The target is a DUF4303 domain-containing protein.

Target sequence: MAESPSSPAESSWRTSVPESTATDLENLLGTGMGAAQEQLERNGGFLPFALVVENDGEVRLVAVSPADAASGSDDEFDADEMISDLTELLRQNREDFRAAAIVCDITLVEEGSDAIHVATEHRDGAVFAAVLPYAANTATREWDFGELAADTNEPAIWVD

Starting minibinder sequence: SKEAEEFARGLRRLSKYLLLAIEFFLIVNREAGGKKFFFEFVVPKEDYDKFGDKLKEVIRKRQEEIGNENVIVSLTPYDR

A model of the two together, with the target as the first chain:
């Protein structure tokens, strides 16, 4: 009795990793994507953050203060610098957790729209990233979310 | 004084960001099912040395308001 795969990309990566690895990364993806969606709906935006699965399975959120938060101009933070800081922080502390995600806002240059980007990584070497396009609907004052799509990424945390 | 005003402004900006980040954390905790969940707020070492004691008080007050023992907020310095 054969089961049809739901999508080639998602089916392929799941079958190439242990089930516990897939569960960790799917949990990080869903939690990160859901939190970013809610922040857009409540606040019209969000700044980069990380999620980690500790070695005992507990989830921790990590946020970094922008380098110029205390001394800089109001309302202008360097998101790329924050992502770089988060990545380095996770690298320095990677023995304390088994999986991580970095969640950020990106621009899809080809279509000129924004998207939520979640990049996940497991200590066993597995990586998975997804994007969720979004746009403001000025007529309804709501956010329209597009189709979730897989993206490629490279390990950034469990590498030397 | 000018030094006192700059300190107060910096503390106000950092506290505002910290409190916004805690609101993000509460949303993430709900999405994770409301189980035991840690939020680590990481600041540059210079800001930690200057504002850390005040920021820890902001955290303590907010945690008392939240009242959920499964939501734990900590402050950590980093060197970059």
């Amino acid at each position: 009795m054969a089961e049809s795969p739901s999508s080639p990309a998602e089916s392929s990566w799941r079958t190439s990793v242990p089930e516990s690895t897939a569960t960790d990364l799917e949990n990080l993806l869903g939690t990160g994507m859901g939190a970013a969606q809610e922040q857009l709906e409540r606040n019209g935006g969000f700044l980069p953050f990380a999620l980690v699965v500790e070695n005992d399975g507990e989830v921790r959120l990590v946020a970094v203060s922008p380098a110029d938060a205390a001394s800089g101009s109001d309302d202008e933070f360097d998101a790329d610098e924050m992502i770089s800081d988060l990545t380095e922080l996770l690298r320095q502390n990677r023995e304390d957790f088994r999986a991580a995600a970095i969640v950020c806002d990106i621009t899809l240059v080809e279509e000129g729209s924004d998207a939520i980007h979640v990049a996940t990584e497991h200590r066993d070497g597995a990586v998975f990233a997804a994007v969720l396009p979004y746009a403001a609907n000025t007529a309804t004052r709501e956010w329209d979310f597009g189709e979730l799509a897989a993206d490629t990424n490279e390990p950034a945390i469990w590498v030397d | 004084s000018k030094e006192a005003e700059e300190f107060a402004r910096g503390l106000r900006r950092l506290s505002k960001y910290l409190l916004l980040a805690i609101e993000f954390f509460l949303i993430v905790n709900r999405e994770a099912g409301g189980k035991k969940f840690f939020f680590e707020f990481v600041v540059p070492k210079e800001d930690y040395d200057k504002f850390g004691d005040k920021l820890k008080e902001v955290i303590r007050k907010r945690q008392e308001e939240i009242g959920n023992e499964n939501v734990i907020v900590s402050l950590t310095p980093y060197d970059r």

All structures and changes in binding described here were computed, not measured.

## Variant 1: positions 17 and 78

Carrying Y to R at position 17 and Y to L at position 78, the binder was predicted to bind worse than the starting design, which remained the running best. Y17, in the binder's first helix, had rested against target L47, S65 and P66 and hydrogen-bonded to the backbone of V64. Arginine kept only P66 from that set and added a salt bridge to target D68. On the binder's second strand, L78 touched target D85 as the tyrosine had. Either substitution could have caused the decline.

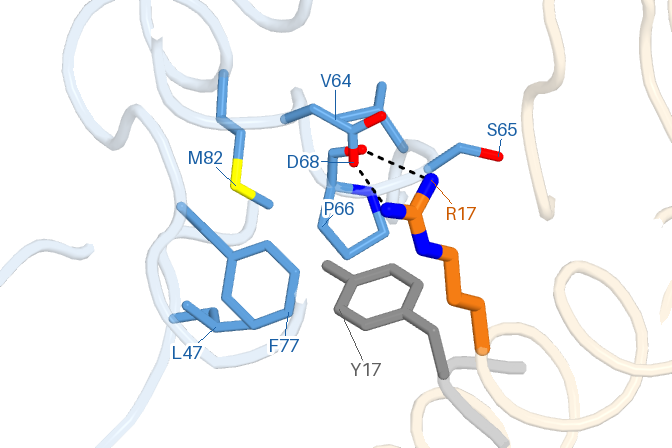
Y to R at position 17, with the old side chain gray, the new one orange and target residues, including L47, P66 and D68, blue. The close-ups each come from a single predicted structure, whose polar contacts are dashed; only those that persist from model to model count as bonds in the text.

## Variant 2: positions 17 and 25

A variant with Y to L at position 17 and F to Y at position 25 was predicted to be a far weaker binder, and it could not be placed reliably on the target. Leucine lacks the hydroxyl that Y17 had offered target V64, while tyrosine adds one where F25, also in the first helix, had met target L61. Burying a polar group against that leucine may have been costly, but the effects were not separated.

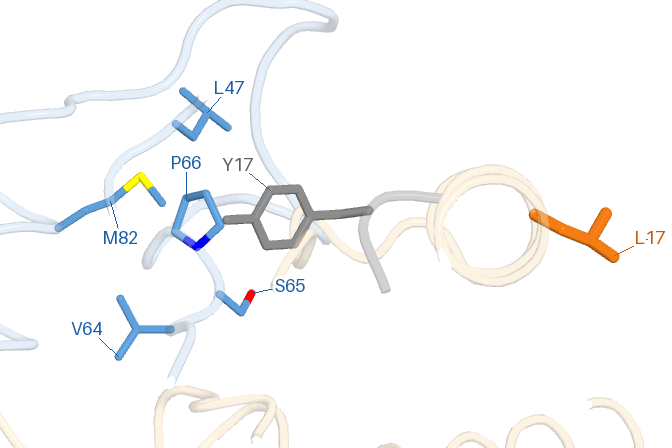
Y to L at position 17, overlaid on the earlier pose near target L47, V64 and P66.

## Variant 3: positions 9 and 80

With R to G at position 9 and R to A at position 80 in place, the modelled binder appeared to match the running best. R9 in the first helix had formed a salt bridge with target D74, and R80 at the binder's tail another with target D85. Neither replacement kept a lasting contact. Those bridges probably contributed little, as is common when water competes for the charges. The pair was not kept.

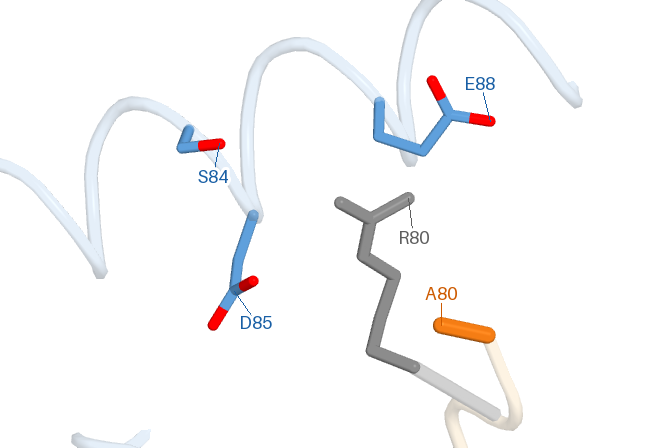
R to A at position 80, beside target S84, D85 and E88.

## Variant 4: positions 20 and 27

After L to N at position 20 and I to S at position 27, predicted binding improved. Both sit in the first helix, where position 20 had no persistent target contact before or after. I27 had leaned on target A35, E38 and Q39, whereas serine touched only E38, and the binder's F24 now reached target L61. A small polar residue may fit more easily beside this largely polar stretch of target helix, though the credit belongs to the pair. This variant became the running best.

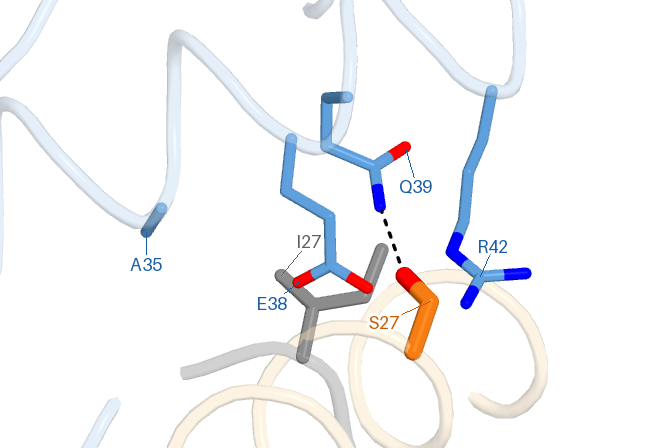
I to S at position 27, facing target A35, E38, Q39 and R42.

## Variant 5: positions 32 and 39

Carrying A to Q at position 32 and F to L at position 39, the binder was predicted to bind far worse, and no trustworthy model of the complex emerged. F39, on the binder's first strand, had covered target L61 and A63, while A32 in the first helix had no regular partner. Leucine may have filled that hydrophobic space less well than a flat ring, although the glutamine could also have been responsible. Both were dropped.

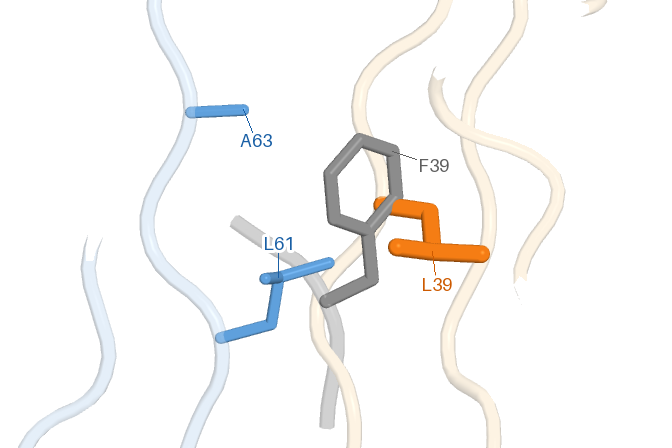
F to L at position 39, next to target L61 and A63.

## Variant 6: positions 14 and 80

Built from the running best, the variant with L to Y at position 14 and R to K at position 80 was the weaker binder in the prediction. In the first helix, Y14 kept leucine's contacts with target A69 and A70 and added a hydrogen bond to S65. K80 paired with target E81 as well as D85. Meanwhile, the binder's R13 lost its salt bridge to target D74. The added contacts did not make a better design, and the cause remained unclear.

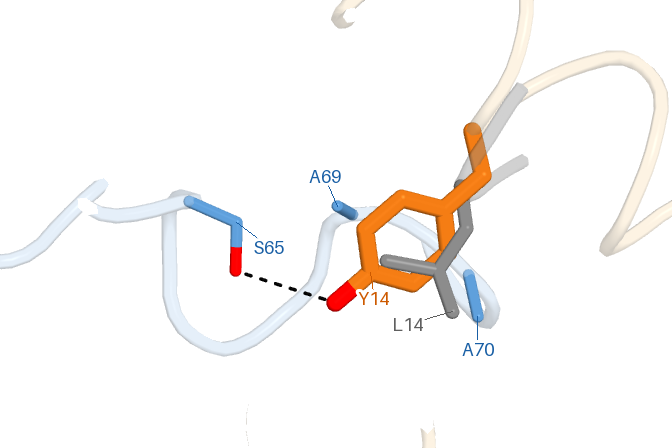
L to Y at position 14, with target S65, A69 and A70.

## Variant 7: positions 13 and 41

With R to V at position 13 and F to M at position 41, the binder was predicted to fall far short of the running best, and its placement became uncertain. R13, in the first helix, had engaged a target loop through the backbone of G72 and the charge of D74. F41, on the first strand, had lain against target S65. Valine can make neither of arginine's polar interactions and is a poor helix former, but losing the ring at 41 may also have mattered.

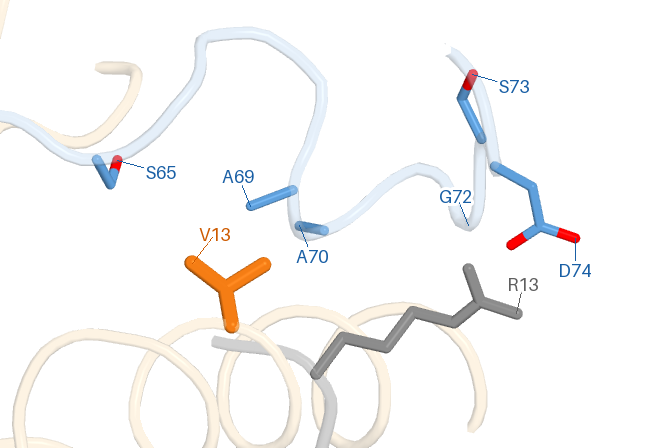
R to V at position 13, overlaid on the earlier pose near target A69, G72 and D74.

## Variant 8: position 10

After G to Q at position 10, computed binding remained comparable. The glycine, in the first helix, had only grazed target A70, while glutamine lay against both A70 and S71. Extra contact with this loop apparently offered little, and the running best kept its glycine.

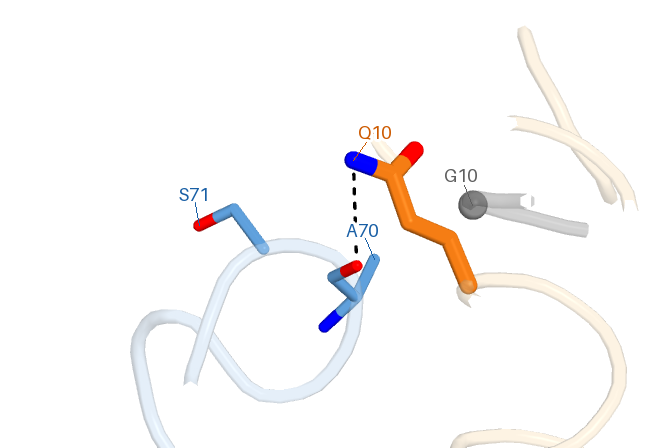
G to Q at position 10, beside target A70 and S71.

## Variant 9: position 30

Carrying R to Q at position 30, the binder was expected to bind far worse than the running best, with no dependable bound structure. R30, late in the first helix, had been close to target R42, so removing its charge might have looked helpful. That contact does not explain the result. In the starting design R30 had formed a salt bridge with target E38, so an attraction to that acid may have counted for more than the repulsion.

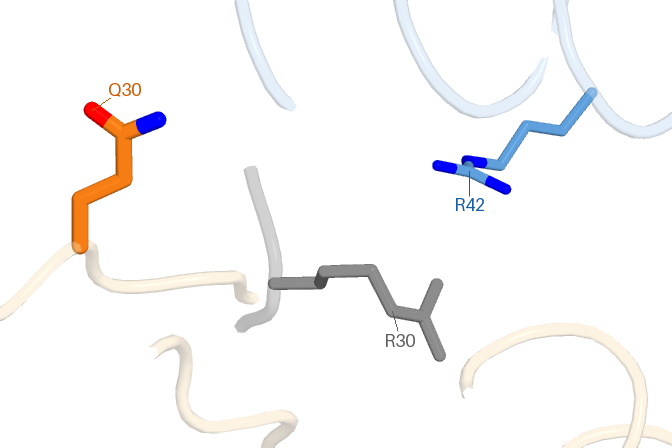
R to Q at position 30, overlaid on the earlier pose near target R42.

## Variant 10: position 13

The variant with R to F at position 13 was predicted to be much weaker than the running best, and it found no convincing position on the target. Phenylalanine is large, but it cannot reproduce arginine's hydrogen bond to target G72 or its salt bridge to D74. Made alone, this substitution suggested that the loop favors a long, polar, positively charged partner, and that bulk is not enough.

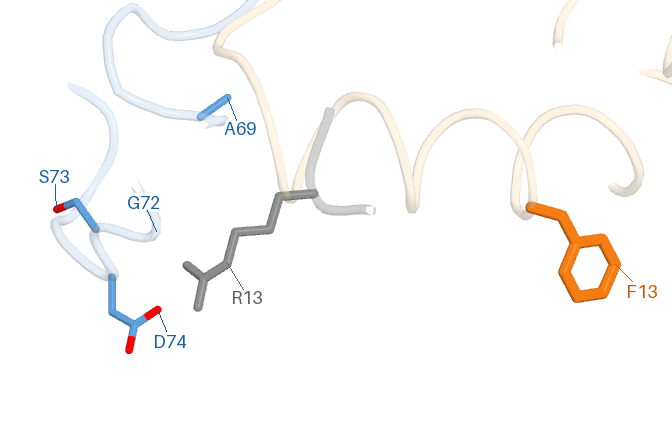
R to F at position 13, overlaid on the earlier pose by target A69, G72, S73 and D74.

## Variant 11: position 24

With F to L at position 24 in place, the modelled binder appeared to outbind the running best. Leucine met the same target residues as the ring had: Q39, F49 and L61. Its neighbors in the first helix gained contacts, with S27 reaching target A35, V28 reaching target L51, and the E23 backbone hydrogen-bonding to target Q39. The smaller hydrophobic side chain probably let the helix settle more snugly. L24 was carried forward.

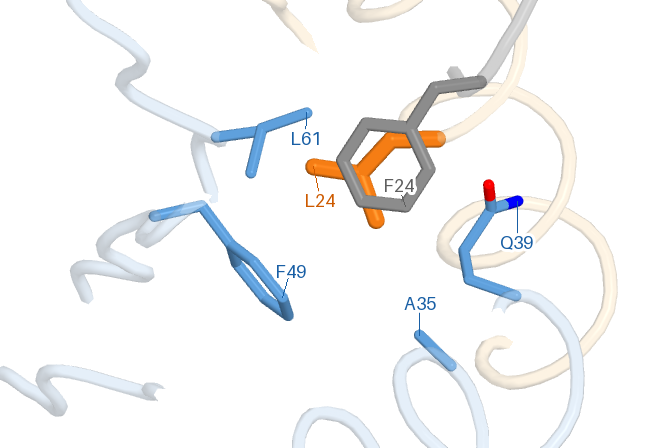
F to L at position 24, among target A35, Q39, F49 and L61.

## Variant 12: position 27

After S to I at position 27, which restored the starting residue, predicted binding deteriorated. Serine had touched target A35 and E38 and hydrogen-bonded to Q39. Isoleucine spread as far as target R42, but Q39 lost its hydrogen bonds to both the serine and the binder's E23 backbone. In this design those bonds seemed to be worth more than the wider packing and a new salt bridge from E23 to target R42. Serine stayed.

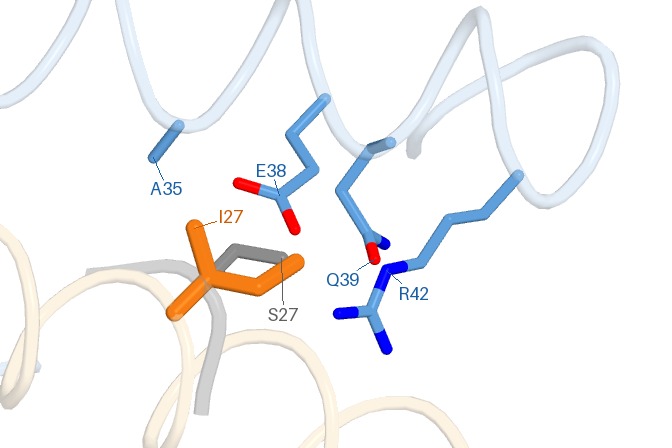
S to I at position 27, against target A35, E38, Q39 and R42.

## Variant 13: position 37

Carrying F to V at position 37, the binder was predicted to bind better than the running best. This first-strand position touched target V59 with either side chain, and the binder's F39 lost its contact with target A63, so the contacts offer no clear explanation. Valine's branched side chain favors strands and may have steadied the segment that pairs with the target's own strand. V37 joined the running best.

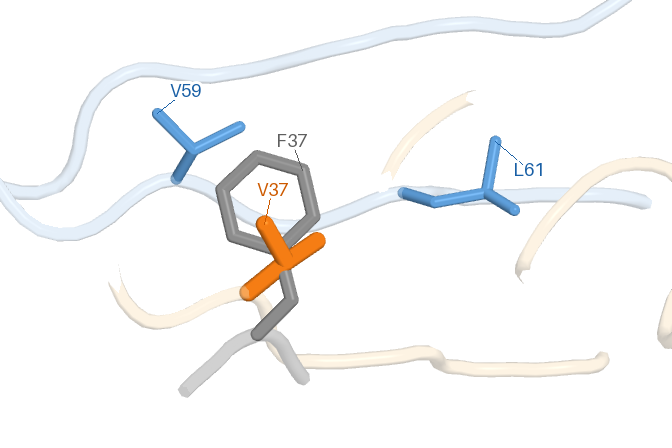
F to V at position 37, near target V59 and L61.

## Variant 14: positions 25 and 27

A variant with F to A at position 25 and S to I at position 27 was computed to be neither stronger nor weaker. Alanine scarcely reached target L61, where the ring had rested. Isoleucine gave up serine's hydrogen bonds to target E38 and Q39, but the binder's N20 backbone picked up Q39 and its E23 paired with target R42. The cost of isoleucine therefore seemed to depend on its surroundings, perhaps because the helix could shift. Neither substitution was kept.

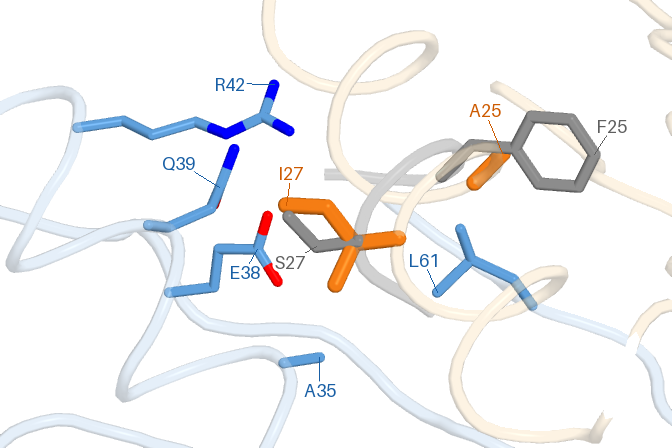
S to I at position 27 and F to A at position 25, with target A35, E38, Q39, R42 and L61.

## Variant 15: position 25

With only F to A at position 25, the binder was predicted to match the running best. Contact with target L61 again dwindled, and the binder's V37 and F41 drew away from target V59 and V64, respectively. The ring appeared dispensable, possibly because binder L24, V28 and F39 also covered L61. The running best was unchanged.

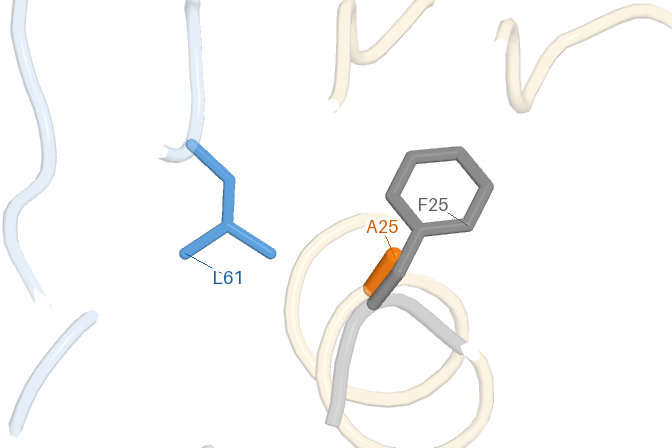
F to A at position 25, beside target L61.

## Variant 16: position 17

After Y to S at position 17, predicted binding stayed about level. Tyrosine had lain against target L47, P66 and A69, whereas serine touched F77. The binder's R13 rearranged to meet target P66 and the backbone of E76, which may have compensated. A large aromatic residue did not seem necessary here, but serine brought no advantage and was not adopted.

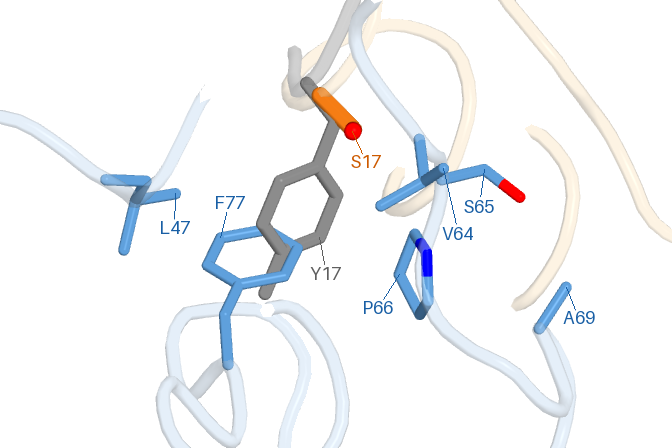
Y to S at position 17, with target residues including L47, P66, A69 and F77.

## What the predictions favor

The best design overall was variant 13, predicted to bind far better than the start. It carried L to N at position 20, F to L at position 24, I to S at position 27 and F to V at position 37.

Final sequence: SKEAEEFARGLRRLSKYLLNAIELFLSVNREAGGKKVFFEFVVPKEDYDKFGDKLKEVIRKRQEEIGNENVIVSLTPYDR

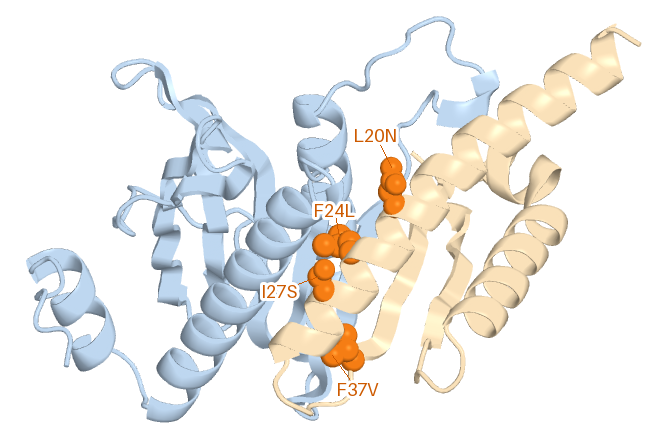
The whole final complex, with the target pale blue, the binder pale orange and side chains that differ from the start as orange spheres.

The predictions favor a binder that pairs a strand with the target's strand and lays a helix alongside. Binder residues 38, 40 and 42 supplied backbone hydrogen bonds along target V59 to S65, while hydrophobic side chains at 24, 28 and 39 gathered around target L61. Leucine was preferred to phenylalanine at 24, and valine to phenylalanine at 37. The rings at 39 and 41 are safest retained, although each was replaced only alongside another substitution.

Around that core, the models favor polar side chains. Serine at 27 suited target E38 and Q39, and isoleucine there was at best neutral. Arginine was preferred at 13, facing the target loop from A69 to D74, and at 30, beside target E38. The clearest things to avoid are a hydrophobic residue at 13 and glutamine in place of the charge at 30. Positions 9, 17, 25 and 80 tolerated small residues, while added contacts at 10 and 14 came with no predicted gain, so enlarging a side chain merely to touch more of this target is a poor bet.